Swapping residues in a nanobody against 6-carboxy-5,6,7,8-tetrahydropterin synthase

The target is 6-carboxy-5,6,7,8-tetrahydropterin synthase: MYAVEVRDHIMIAHSFKGAVFGPAQALHGATFVIDAAIMADTLDANAVVVDIGRAHEVLKGVLEPLNYKNLDTIPELAGKNTTTEFLTRHVYDRLAEAARDGKLGREGRDLKAIRVTISESHLARAWYEAPLWPGA

The starting nanobody, numbered sequentially rather than by an antibody scheme: ELQLVESGGGLVQAGGSLTVSCAASGFTFRDSHSGWSRQAPGKERELVAAIDTDGYTHYADTVKGRFTISRDNAKNTLYLQMNSLKPEDTAMYYCAKIEINGYGIEFYWGQGTQVTVSG

Predicted starting complex, target first:
């Protein structure tokens, strides 16, 4: 299976609830690097999975509501621990919706899966990967 | 000592354009996250545009497509080009150094420059 991957980053603040998080229970800033891999079994007529420029544009649009924000104040995220793992699914859901709607510049049915990887540092990263068309 | 001095504000008709600028000392825009915030009377300060060290830009939804942030690293000056201005854009515009750290996102402001959109 083929993949093309695009990268962006966001700067956020957030806090976590739970003694296990220690100092991260207080509001703190973080820079997240996001990698989005779009996967397909076939290349299109131009021999690509999707256009990289369009994929960058879609990813930027998904991330823009989070960037330079205190995530604790975003209504759909309020009350949730916005861990690196949690955010991978949040970004995945929005990218998958865009992909299914053809916004990556290719019919959504021609795409197989998306993986979202988020790095908080060079030492660790988390990812979420799921098929675009489950149940098939 | 960090200083940010905004200029270029004034009165403009709805649909018009205006450029505001910010001269900085005590740090360099090249090496910092920076941006423009605005505050209308009785409202909270709102980040409208930001630019990072790599030149990557971000905009609030309310100004996207109308405002352009840029910088001149040689002059250590930050700019905001505002086009298609609306009465809702009337505010004090503040230049900011933006710092992401262990206490969150911190903003260091200038004195501001007033932009008034009439009509």
């Amino acid at each position: 299976m083929y993949a093309v991957e695009v990268r962006d980053h966001i700067m956020i603040a957030h806090s976590f609830k739970g003694a296990v998080f220690g100092p991260a229970q207080a509001l703190h800033g973080a820079t997240f690097v996001i990698d989005a891999a779009i996967m397909a079994d076939t290349l299109d007529a131009n021999a690509v999975v999707v256009d990289i420029g369009r994929a960058h544009e879609v990813l930027k649009g998904v991330l823009e509501p989070l960037n330079y924000k205190n995530l604790d104040t975003i209504p759909e995220l309020a009350g949730k621990n916005t861990t690196t793992e949690f955010l991978t699914r949040h970004v995945y859901d929005r990218l998958a919706e865009a992909a299914r709607d053809g916004k990556l510049g290719r019919e959504g049915r021609d795409l197989k899966a998306i993986r979202v990887t988020i790095s908080e540092s060079h030492l660790a990263r988390a990812w979420y990967e799921a098929p675009l068309w489950p149940g098939a | 000592e960090l200083q940010l001095v905004e200029s270029g504000g004034g009165l403009v008709q709805a649909g018009g354009s205006l450029t505001v600028s910010c001269a900085a000392s005590g740090f360099t825009f090249r090496d910092s996250h920076s941006g423009w915030s605005r505050q209308a009377p009785g409202k909270e300060r709102e980040l409208v545009a930001a630019i990072d060290t790599d030149g990557y830009t971000h905009y609030a939804d309310t100004v996207k497509g109308r405002f352009t942030i840029s910088r001149d690293n040689a002059k250590n000056t930050l700019y905001l080009q505002m086009n298609s201005l609306k009465p809702e854009d009337t505010a004090m515009y503040y230049c900011a150094k933006i710092e992401i750290n262990g206490y969150g996102i911190e903003f260091y402001w200038g004195q501001g420059t007033q932009v008034t959109v009439s009509g």

All structures and binding effects here are computed, not measured.

The starting nanobody is the first reference, the design to beat. Its CDR3 residue I100 rests against target M11, G29 and A30. How would a version differing only by I100->W compare? Its predicted affinity is far lower, so the swap is dropped. No reliable pose emerges, suggesting that tryptophan is too large for this site.

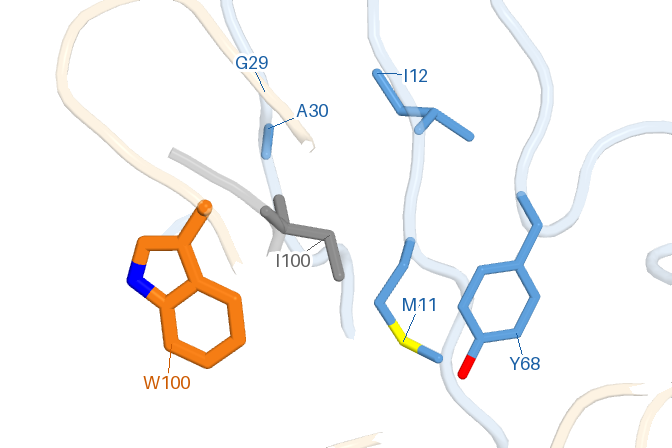
I100->W overlaid on the earlier pose, with the old side chain gray, the new one orange, and target residues including M11, G29 and A30 blue. Throughout, dashed lines are the polar contacts of just the one model drawn; a bond that most other predictions lack is treated as absent in the text.

Binder G102, in CDR3, grazes target L27, H28 and G29. Does G102->I damage binding? It does; predicted binding suffers, and glycine stays. The binder's placement becomes uncertain, perhaps because a bulky, branched residue distorts the loop.

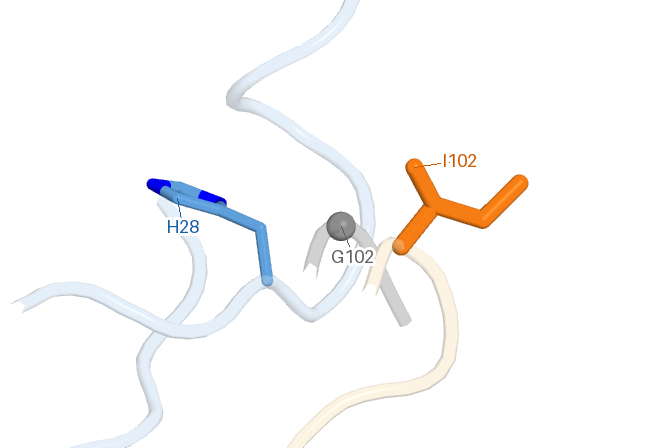
G102->I overlaid on the earlier pose, beside target H28.

Nearby, binder G104 lightly brushes target A13, L27, H28 and G29. Would G104->H bind less well than the reference? Yes, far less well in the prediction, so it is discarded. No convincing complex forms; there may be no room for a ring here.

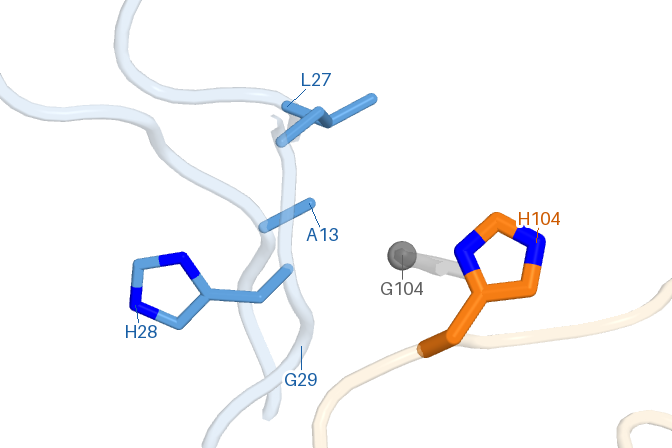
G104->H on the earlier pose, with target A13, L27, H28 and G29.

In CDR1, binder H33 lies against target M11. Is binding preserved, improved or reduced following H33->D? Predicted binding is preserved, and without a gain the reference stands. Aspartate hydrogen-bonds to target Y68, which may offset the lost packing on M11.

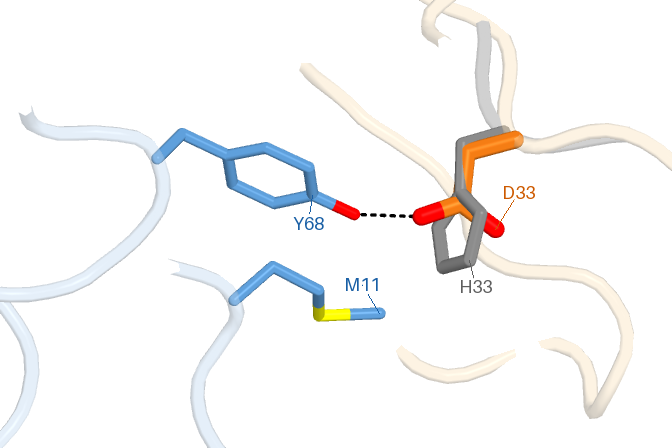
H33->D with target M11 and Y68.

Binder G104 still skims target A13 and L27 through G29. Should G104->E be considered a gain-of-binding swap? No, it brings a large predicted loss and is dropped. The pose is unresolved. A flexible acid fares much like histidine, hinting that size or backbone shape matters more than charge.

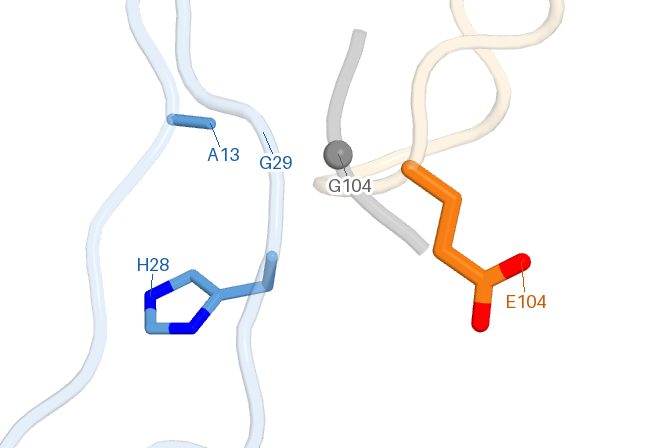
G104->E on the earlier pose, with target A13, H28 and G29.

In CDR2, binder D52 hydrogen-bonds to target H9. Does D52->E tend to improve or spoil binding? It improves predicted binding and becomes the reference. E52 keeps that bond, adds a hydrogen bond to target Y68, and packs against H9 and M11, while binder Y56 gains a hydrogen bond to target K60. The extra methylene probably lets the acid bridge the target's H9 strand and Y68 loop.

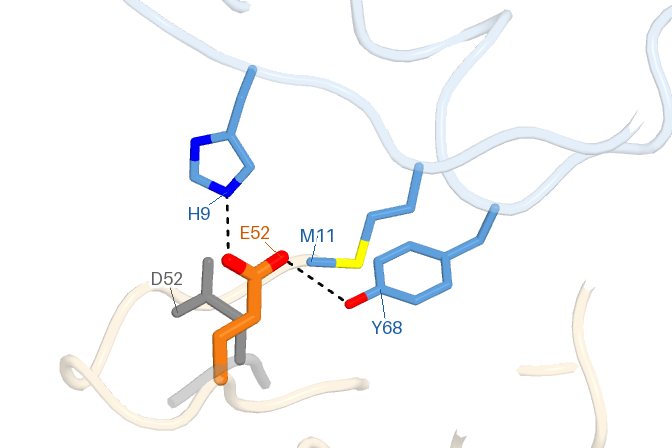
D52->E with target H9, M11 and Y68.

In the binder's CDR3, I98 leans on target Y68, and I105 on target I12, A13 and Y68. How would a version carrying both I98->W and I105->W compare? Its computed affinity is far lower, and both isoleucines stay. There is no dependable pose. Crowding around Y68 is plausible, though this round cannot separate the swaps.

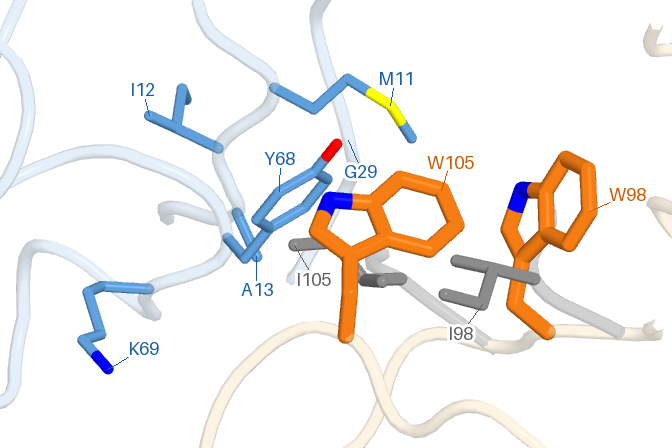
I98->W and I105->W with target residues including I12, A13 and Y68.

Binder T53, in CDR2, makes no lasting contact with the target. Does T53->R damage binding? It does; predicted binding weakens, and threonine stays. Arginine finds no steady partner either, so the contacts do not explain the loss.

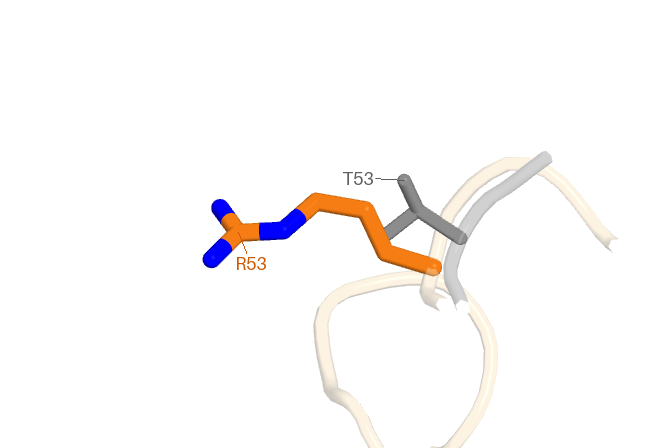
T53->R, with no target residue close enough to draw.

Binder G104 sits lightly against target A13 and L27 through G29, while binder I105 packs against target I12, A13 and Y68. Would G104->F with I105->P bind less well than the reference? Yes, predicted binding is much weaker, and neither is kept. No trustworthy pose appears. Phenylalanine may crowd the target, proline may bend the loop, or both.

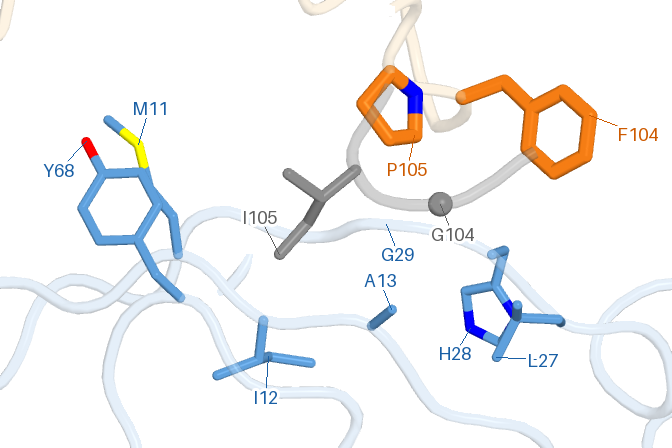
G104->F and I105->P on the earlier pose, near target I12, A13, H28 and Y68.

Is binding preserved, improved or reduced when G104->Y alone replaces the binder glycine skirting target A13 and L27 through G29? It is sharply reduced in the prediction, and the reference stands. The pose is again unsettled. With histidine, glutamate and tyrosine all costly, this position probably needs glycine's small size or backbone freedom.

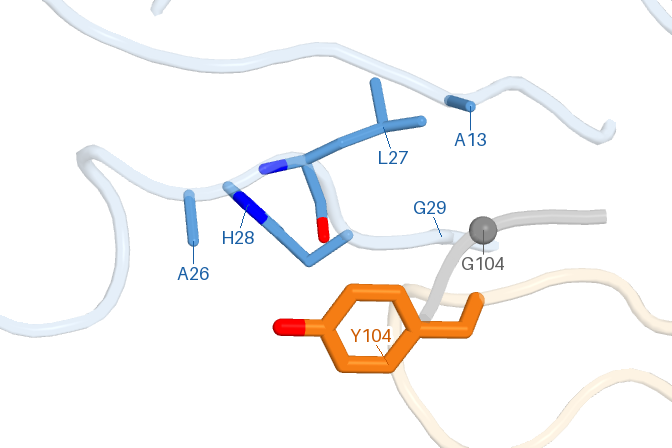
G104->Y on the earlier pose, with target A13 and A26 through G29.

Binder I105 nestles against target I12, A13 and Y68. Should I105->W by itself count as a gain-of-binding swap? No, predicted binding falls steeply, and it is rejected. No reliable complex emerges even with binder I98 intact, so this patch seems unable to accommodate the broad indole ring.

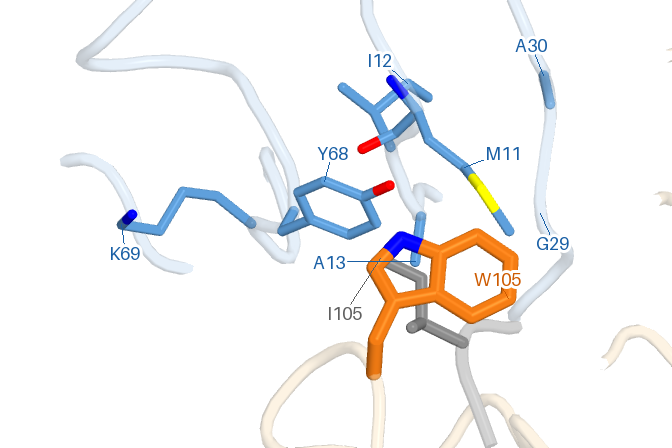
I105->W with target residues including I12, A13 and Y68.

In CDR2, binder T57 hydrogen-bonds through its backbone to target K60. Does T57->L tend to improve or spoil binding? It improves modelled binding and joins the reference. The backbone bond persists, and binder E52 now also packs against target Y68. Leucine adds no contact of its own, so the benefit may be indirect, perhaps through the way CDR2 sits.

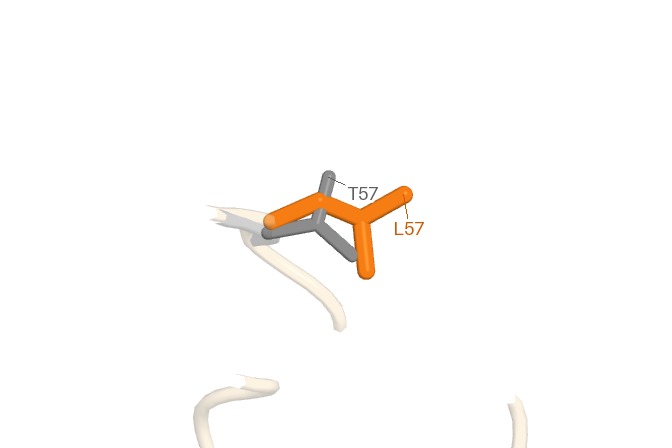
T57->L, with no target residue near enough to be shown.

Binder Y56, in CDR2, now hydrogen-bonds to target D8 and K60 and lies against D8 and H9; binder I105 still meets target I12, A13 and Y68. How would a version with Y56->W and I105->T compare? Its expected affinity is far lower, and both swaps are dropped. The pose is uncertain. Tryptophan removes a bonding hydroxyl and threonine shrinks a nonpolar surface, so either could be responsible.

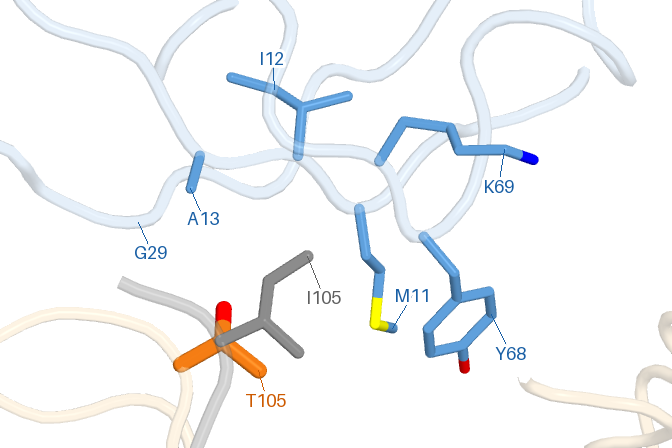
I105->T on the earlier pose, near target I12, A13 and Y68.

Binder H33 rests on target M11, and binder G102 grazes target L27, H28 and G29. Do H33->N and G102->S together damage binding? They don't; predicted binding improves, and both enter the reference. N33 only brushes M11, and S102 keeps glycine's faint contacts. These contacts do not explain the gain, and neither swap can be credited alone.

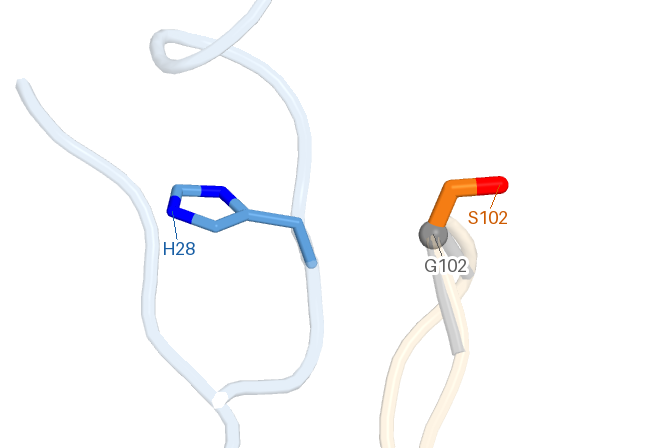
G102->S beside target H28.

Binder E52 hydrogen-bonds to target H9 and Y68 and packs against H9 and M11. Would E52->S bind less well than the reference? Yes, it is predicted to, and glutamate stays. Serine scarcely reaches those residues, and binder Y56 loses its hydrogen bonds to target D8 and K60. Glutamate's reach thus appears to support the neighboring contacts too.

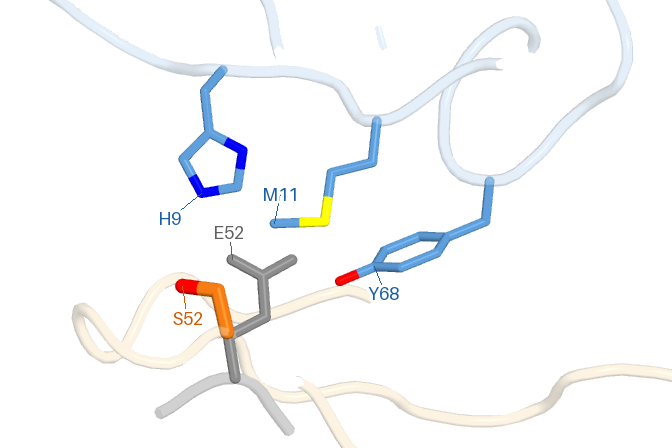
E52->S with target H9, M11 and Y68.

Binder I100 still lies on target M11, G29 and A30. Is binding preserved, improved or reduced following I100->V? Computed binding is preserved, and the reference keeps isoleucine. Valine touches the same residues, suggesting that a compact, branched hydrophobe suffices where tryptophan is too much.

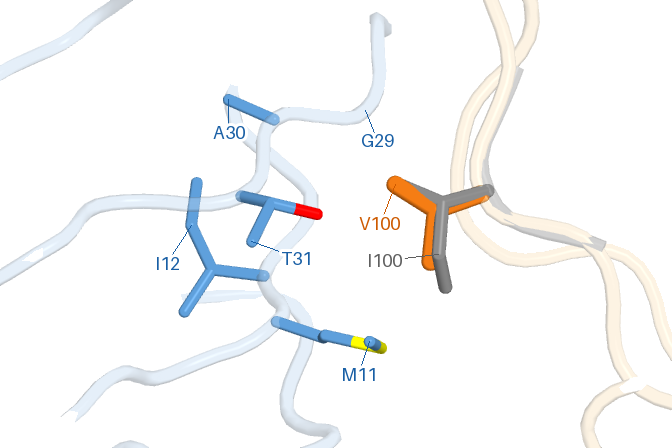
I100->V with target residues including M11, G29 and A30.

The best design carries H33->N, D52->E, T57->L and G102->S. It has a confidently modelled interface and is predicted to bind far better than the start.

Its sequence is: ELQLVESGGGLVQAGGSLTVSCAASGFTFRDSNSGWSRQAPGKERELVAAIETDGYLHYADTVKGRFTISRDNAKNTLYLQMNSLKPEDTAMYYCAKIEINSYGIEFYWGQGTQVTVSG

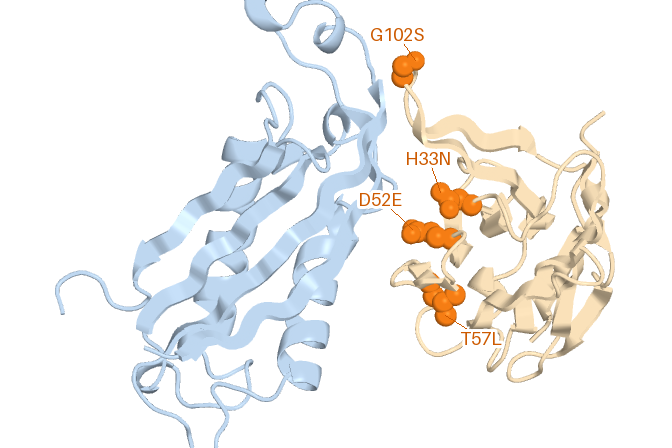
The final complex, with the target pale blue, the binder pale orange, and side chains that differ from the start as orange spheres.

The predictions favor a binder whose CDR2 supplies polar contacts: a glutamate at 52 long enough to span target H9 and Y68, Y56 bonding to target D8 and K60, and a backbone bond from position 57 to K60, with leucine preferred there to threonine. In CDR3 they favor moderate aliphatic side chains: isoleucine at 98 and 105 around target Y68, I12 and A13, and isoleucine or valine at 100 against target M11. Binder N33 and S102 are favored as a pair.

Other modelled contacts persist but go untested. Binder L47, A50 and H58 surround target Y68, binder H58 bonds to target N67, binder N101 pairs backbones with target G29, and binder K64 forms a salt bridge with target E64, which also lies near the like charge of binder D61.

Finally, the predictions favor keeping glycine at binder position 104 and avoiding tryptophan at 100 or 105, isoleucine at 102, arginine at 53 and a shorter side chain at 52.